# A nanobody against an ArsR family regulator

The starting design is a 120-residue nanobody, modelled against a largely helical face of an ArsR family transcriptional regulator from Alphaproteobacteria. All structures and binding effects described here come from computational prediction, not laboratory measurement.

Target sequence: MSGNVFEGYSDHFDAEVRLVILKALADEPAKAMSDSLIMVVLKEFAVRRSREYLHTQLDWLERQAGAVRLRKAGTAIIAHLTERGQEHLDRDGMIVGIKQPSLPR

Starting binder sequence: DVQLVESGGGLVQAGGSLRLSCAASGFTISDYAMYWGRQAPGKGREWVSDIEPDSSDKYYASSVKGRFTISRDNAKNTLYLQMNNLKPEDTALYYCVKVNASEFNASLVWGQGTQVTVSS

Folding the sequences together gives this model.
């Protein structure tokens, strides 16, 4: 067994989580979701990670990818899908580090 | 078509209790985890509680743990939230929520909500 906790993380796992987040935001009428609700979404995909892990992914999506915009609302973090994030979901420009969405059937 | 209809809200004094109900139609709740969410005035929607399809596990936001109890009656296709020792900060529009998930897609289905107002 590797002794490093982060060896259980793969670029593929984070990339899939990021795609799930963007798709969940895109499906909301306001294109936005609180971190507690994003945790609900991730739980449905059997992603058993901490809220701190989610915050790391949201920070990456904002700072590195420009795919979300984050705001604080009390103790909550609200993530909003940006135009850049929507372009990724529409396959109008790949963002390295986020899984590509499947083609529409 | 999925429908979620919440009821049981109202005006209550701090320290009081209310029991919320959510009547579901268009699907069988026994197949799904069910969720309560809320939206306080001027704030975003937040998760409150959820319950597994067979009631094996129940989960609560730290702000409500020990005061709220989620339950379900699968025979009546109904979700409940028992709220005890209510506080003014519990004032919010309360929603029943279902998650539709497939592959990498997830969407939330919200009811219309039931208003809970806690006076100090």
């Amino acid at each position: 067994m590797s002794g490093n906790v982060f060896e259980g993380y793969s670029d593929h796992f984070d990339a899939e989580v990021r795609l799930v987040i963007l798709k969940a935001l895109a499906d909301e009428p306001a294109k936005a979701m609180s971190d507690s609700l994003i945790m609900v979404v991730l739980k449905e995909f059997a992603v058993r990670r901490s809220r701190e892990y989610l915050h790391t992914q949201l920070d990456w999506l904002e700072r590195q990818a420009g795919a979300v915009r984050l705001r604080k609302a009390g103790t909550a973090i609200i993530a909003h899908l940006t135009e850049r994030g929507q372009e990724h979901l529409d396959r109008d420009g790949m963002i390295v580090g986020i899984k590509q969405p499947s083609l529409p059937r | 078509d999925v429908q979620l209809v919440e009821s049981g809200g109202g005006l209550v004094q701090a320290g009081g209790s209310l029991r919320l109900s959510c009547a579901a139609s268009g699907f069988t709740i026994s197949d799904y985890a069910m969720y309560w969410g809320r939206q306080a005035p001027g704030k975003g929607r937040e998760w409150v509680s959820d319950i597994e399809p067979d009631s094996s596990d129940k989960y609560y936001a730290s702000s409500v743990k020990g005061r709220f109890t989620i339950s379900r009656d699968n025979a009546k296709n109904t979700l409940y939230l028992q709220m005890n020792n209510l506080k003014p900060e519990d004032t919010a529009l309360y929603y029943c929520v279902k998650v539709n998930a497939s592959e990498f897609n997830a969407s939330l289905v919200w009811g219309q909500g039931t208003q809970v107002t806690v006076s100090s």

Residues are numbered sequentially along each chain, without an antibody numbering scheme. The binder's CDR3 loop lays Phe104, Ala106 and Leu108 on nonpolar target side chains, including Leu19, Val20, Met33, Val41 and Phe45. Tyr35 of CDR1 hydrogen-bonds to target Glu44, while Asp50 and Glu52 of CDR2 form salt bridges with target Lys43. From the framework, Arg45 and Trp47 make backbone hydrogen bonds to target Ser34 and Ser36, and Trp110 rests on target Leu37.

Each candidate changes the binder and is compared with the working design, the best one so far.

## The polar contacts around target Lys23, Lys43 and Glu44

The first candidate, E52M with N105Q, is predicted to fall far short of the starting design. Binder Glu52 originally pairs with target Lys43, and Asn105 hydrogen-bonds to target Lys23. Methionine cannot keep the salt bridge, but the candidate has no reliable pose, and neither change can be blamed alone.

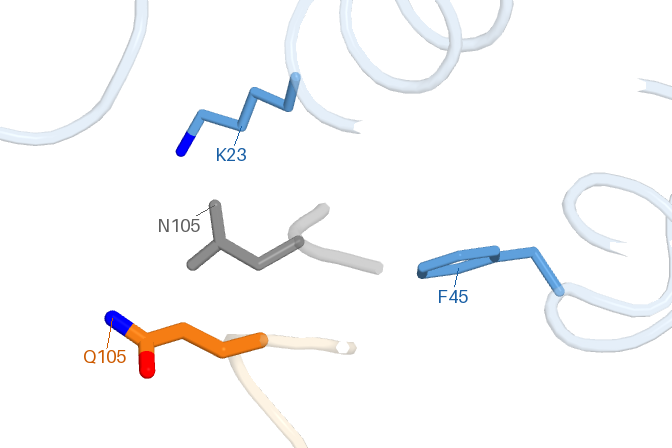
N105Q overlaid on the earlier pose near target Lys23 and Phe45, with the old side chain gray, the new one orange and target residues blue. Dashes in these pictures mark polar contacts in a single prediction; the description keeps to bonds found in a majority of the models.

Set against the working design, E52D with V99R shows much weaker predicted binding. Aspartate keeps the charge facing target Lys43 but shortens its reach. Arginine might pair with target Glu44, yet it is far larger than the valine resting there. No dependable placement emerges to show which matters.

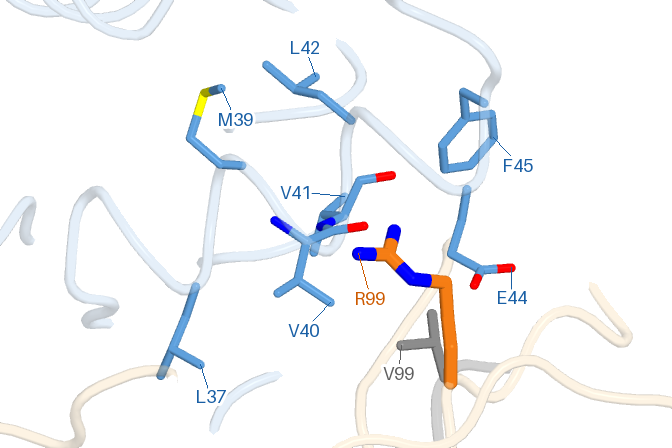
V99R overlaid on the earlier pose, near target Val40, Val41, Glu44 and Phe45.

V99N alone is expected to weaken binding severely. The new contacts are uncertain, but asparagine is close to valine in size, which suggests that this spot against target Glu44 prefers a nonpolar surface to a hydrogen-bonding one.

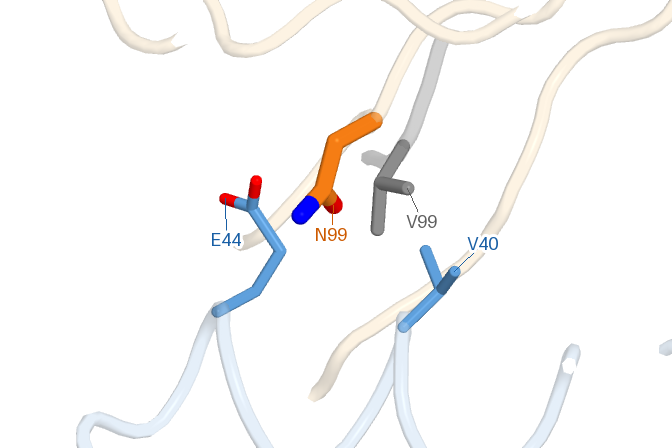
V99N overlaid on the earlier pose, beside target Val40 and Glu44.

With Y59R and L108V, modelled binding drops sharply. Binder Tyr59 only grazes target Lys43, whereas Leu108 lies against target Met33. The shorter valine may leave a gap, although the pose is too uncertain to confirm this.

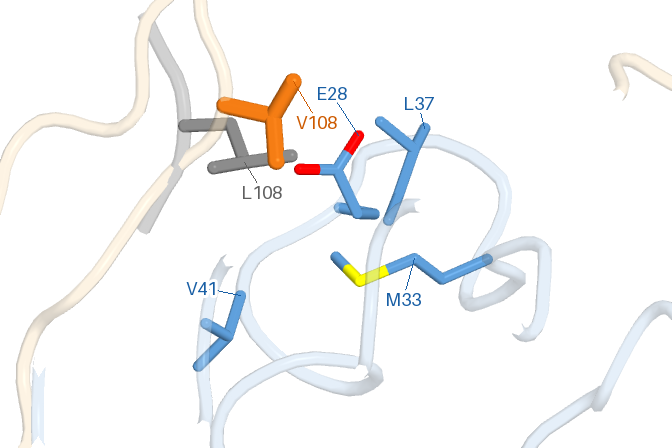
L108V with target Glu28, Met33, Leu37 and Val41.

The candidate carrying Y59R and N105R is predicted to associate more readily than the working design. Position 105 trades its hydrogen bond to target Lys23 for a salt bridge with target Asp27, while still leaning on the lysine. Binder Arg59 lies against target Lys43 despite their like charges. Elsewhere, binder Asp50 loses its bridge to Lys43, and Ala101 leaves target Phe45. The new ion pair plausibly helps, though its effect is not isolated. Both changes are carried forward.

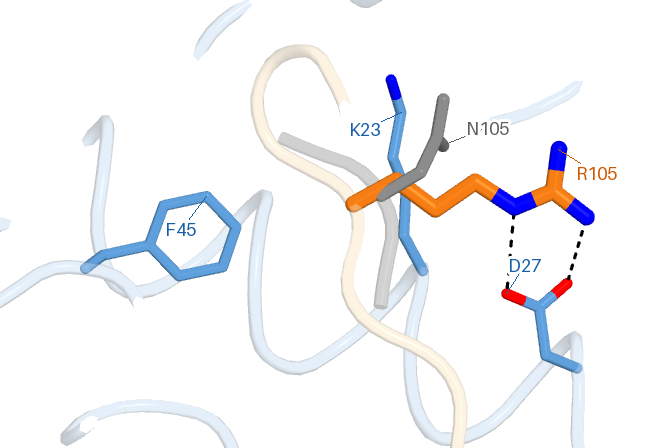
N105R with target Lys23, Asp27 and Phe45.

## The CDR3 loop and the surface beneath it

When E103L is assessed, the binder is predicted to perform far below the working design. Binder Glu103 merely brushes target Lys23, and the leucine candidate cannot be placed reliably, so the contacts do not explain the loss.

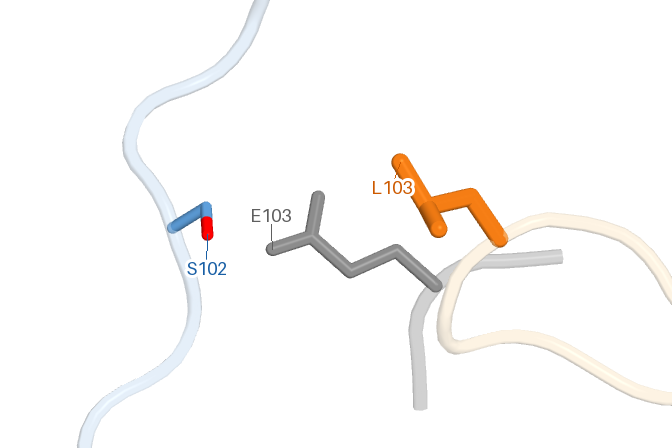
E103L with target Ser102.

Compared with the working design, F104K with R105W is markedly inferior in computed binding. Binder Phe104 normally sits among target Glu16, Leu19, Val20 and Lys99, while Arg105 pairs with target Asp27. No trustworthy pose results. Putting a charge on a partly nonpolar patch and removing a salt bridge could each be costly.

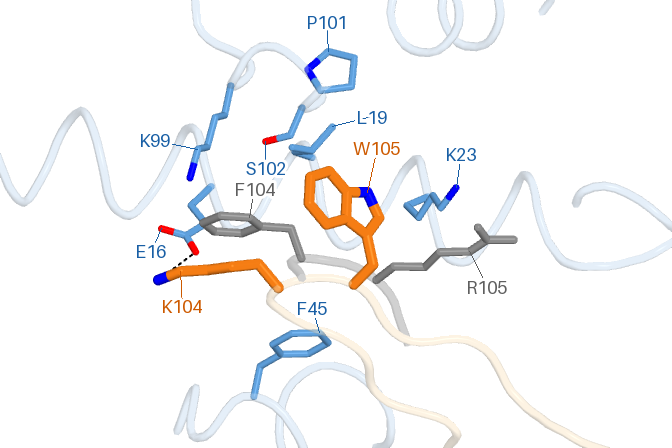
F104K and R105W with target residues including Glu16, Leu19, Lys23 and Lys99.

E103R with L108N is expected to weaken binding greatly. The first change reverses a charge near target Lys23, and the second puts a polar amide where leucine touches target Met33 and Leu37. Either could be unfavorable, but the new arrangement is unresolved.

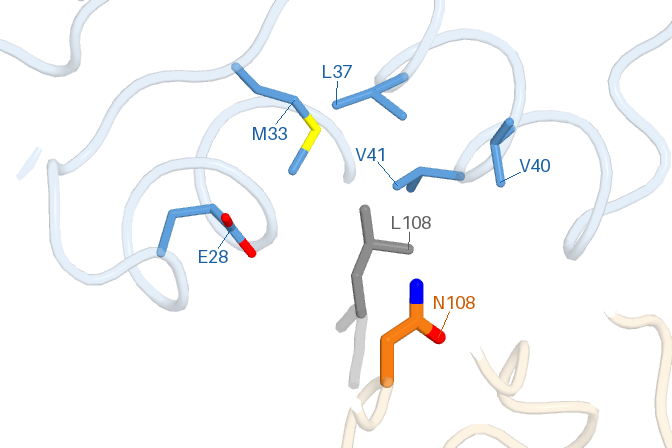
L108N overlaid on the earlier pose, near target Met33, Leu37, Val40 and Val41.

With A101N and S107Y, predicted binding falls steeply. Binder Ala101 has only a glancing contact with target Glu44, and Ser107 sits against target Asp27. Both replacements are larger, so crowding is possible, though there is no firm pose in which to see it.

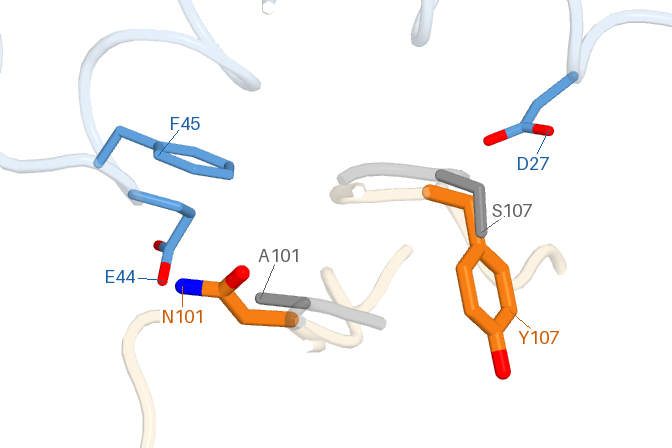
A101N and S107Y with target Asp27, Glu44 and Phe45.

The candidate with F104W and L108F is modelled as binding more readily than the working design. Binder Phe108 keeps target Met33 and Leu37 and extends to Val40 and Val41. Trp104 keeps target Glu16 and Val20 but exchanges Leu19 and Lys99 for Phe45 and Val47. Binder Ala101 also returns to Phe45. The larger aromatic groups appear to cover the nonpolar surface more fully, although their contributions cannot be separated. Both join the working design.

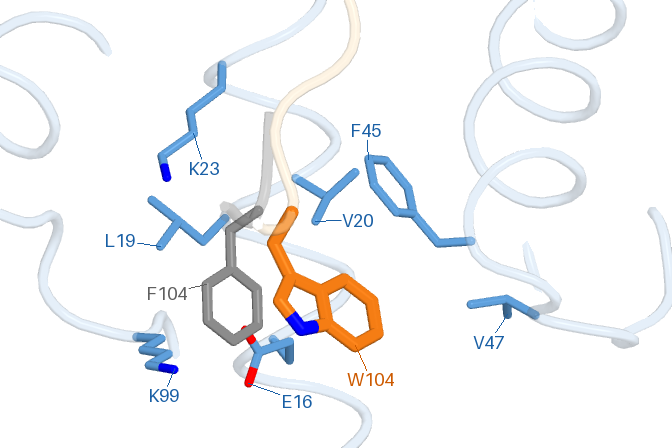
F104W with target residues including Glu16, Val20, Phe45 and Val47.

## The target helix from Ser36 to Phe45

Assessed together, Y35I and E103R leave the binder far behind the working design in predicted binding. Binder Tyr35 rests on target Val40 and Glu44 and now hydrogen-bonds to both Lys43 and Glu44, which an isoleucine side chain cannot do. However, the pose is uncertain, and the charge reversal at position 103 could also be responsible.

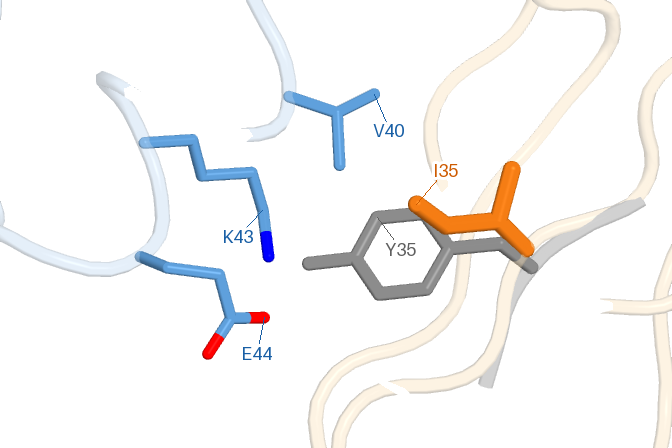
Y35I overlaid on the earlier pose, beside target Val40, Lys43 and Glu44.

Set against the working design, R59S with R105K has inferior computed binding. Binder Lys105 preserves the bridge to target Asp27. Around target Lys43, Ser59 adds a hydrogen bond and Asp50 recovers its salt bridge, but Tyr35 loses its hydrogen bond and Glu52 its bridge. This exchange of partners may be unfavorable, though a cost from the lysine change cannot be excluded.

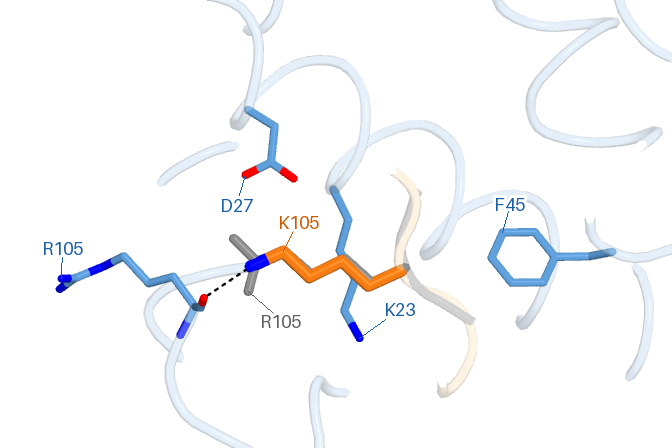
The binder's R105K change with target Lys23, Asp27, Phe45 and the target's own Arg105.

A101K is expected to improve binding. Like alanine, lysine lies against target Glu44 and Phe45, but it also hydrogen-bonds to the Glu44 backbone. A long hydrocarbon stem ending in a donor seems well suited to this end of the helix. Meanwhile, binder Trp104 shifts from target Phe45 and Val47 to Leu19 and Lys99, and Arg105 settles against target Asp27, so some of the gain may be indirect. The change is kept.

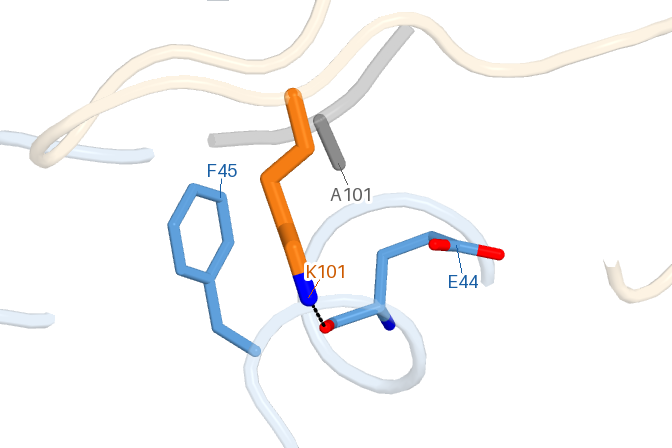
A101K with target Glu44 and Phe45.

With F108Y, computed binding weakens drastically. The change adds only a hydroxyl to a ring surrounded by target Met33, Leu37, Val40 and Val41. No convincing pose is found, but a reasonable inference is that this nonpolar patch lacks room or a hydrogen-bond partner for the hydroxyl.

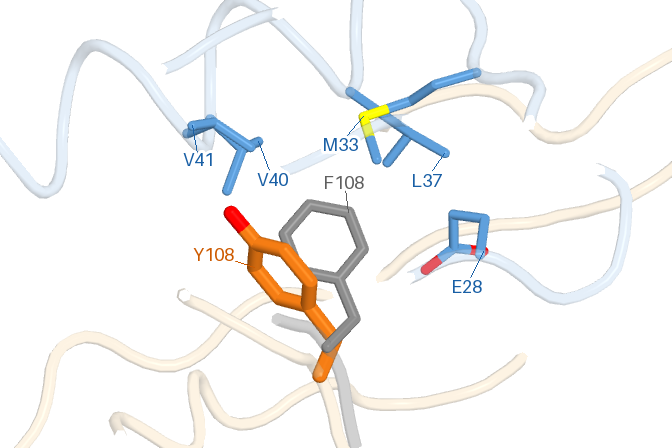
F108Y overlaid on the earlier pose, among target Met33, Leu37, Val40 and Val41.

## The charges at target Lys43 and Asp27

The R59T candidate is predicted to associate less readily than the working design. Threonine scarcely reaches target Lys43, against which arginine lies. As in the serine candidate, binder Asp50 regains its bridge to Lys43 while Tyr35 and Glu52 lose their bonds to it. A new bridge from binder Lys101 to target Glu44 does not make up the difference. Arg59 may therefore help by holding Lys43 toward Tyr35 and Glu52.

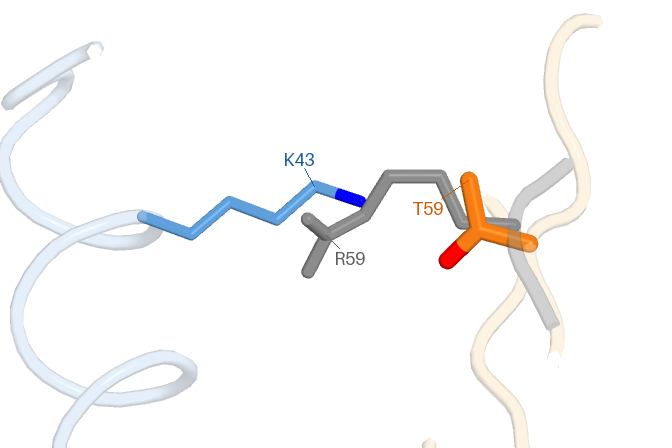
R59T with target Lys43.

When R105D is assessed, the binder underperforms the working design by a wide predicted margin. Aspartate gives up arginine's bridge with target Asp27 and forms one with target Lys23. Binder Trp104 trades target Lys99 for Phe45, and Ala106 loses target Val41. The two ion pairs appear unequal, perhaps because the new one disturbs the loop's packing or leaves an acid near Asp27.

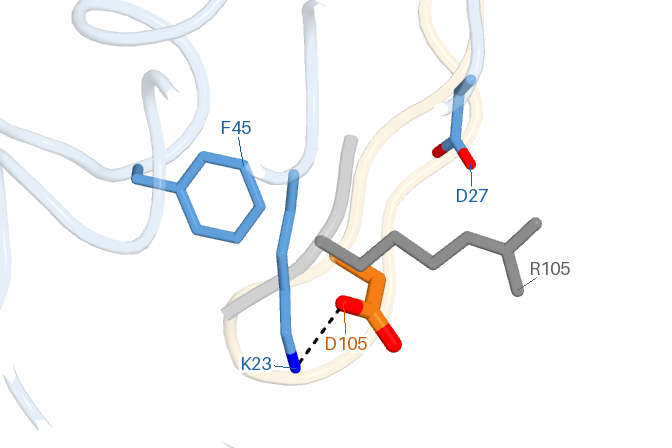
R105D with target Lys23, Asp27 and Phe45.

## The interface as a whole

The best design carries Y59R, A101K, F104W, N105R and L108F. Its predicted binding is far better than that of the start, and its interface is modelled with moderate confidence.

Final binder sequence: DVQLVESGGGLVQAGGSLRLSCAASGFTISDYAMYWGRQAPGKGREWVSDIEPDSSDKRYASSVKGRFTISRDNAKNTLYLQMNNLKPEDTALYYCVKVNKSEWRASFVWGQGTQVTVSS

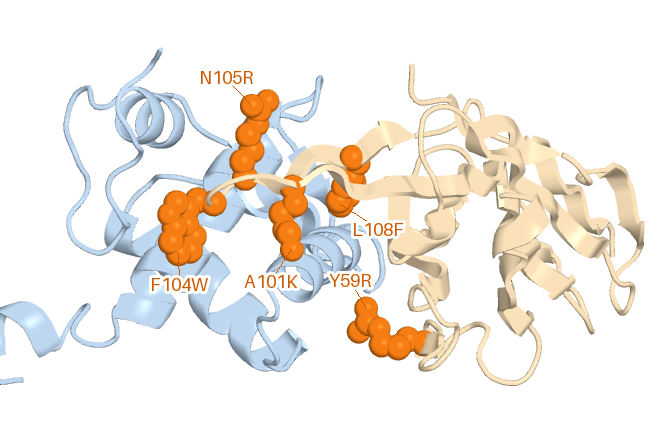
The final complex, with the target pale blue, the binder pale orange and side chains that differ from the start as orange spheres.

The predictions favor aromatic CDR3 residues over the target's nonpolar patches: tryptophan at binder position 104 against Leu19 and Val20, together with phenylalanine at 108 against Met33, Leu37, Val40 and Val41. Binder Val99, Ala106, Trp47 and Trp110 supply further packing.

Around these, the favored polar contacts are specific. A positive side chain at binder position 105 meets target Asp27, Lys101 reaches the backbone of target Glu44, and Tyr35, Glu52 and Arg59 gather around target Lys43.

The predictions disfavor an added hydroxyl at binder position 108, asparagine at 99, aspartate at 105, a short side chain at 59 and replacement of Glu103, despite its faint contacts. Smaller residues at 108 and a charge at 104 also look unpromising, though they appear only in paired changes. On this target, a new salt bridge is best judged together with the packing and hydrogen bonds it displaces.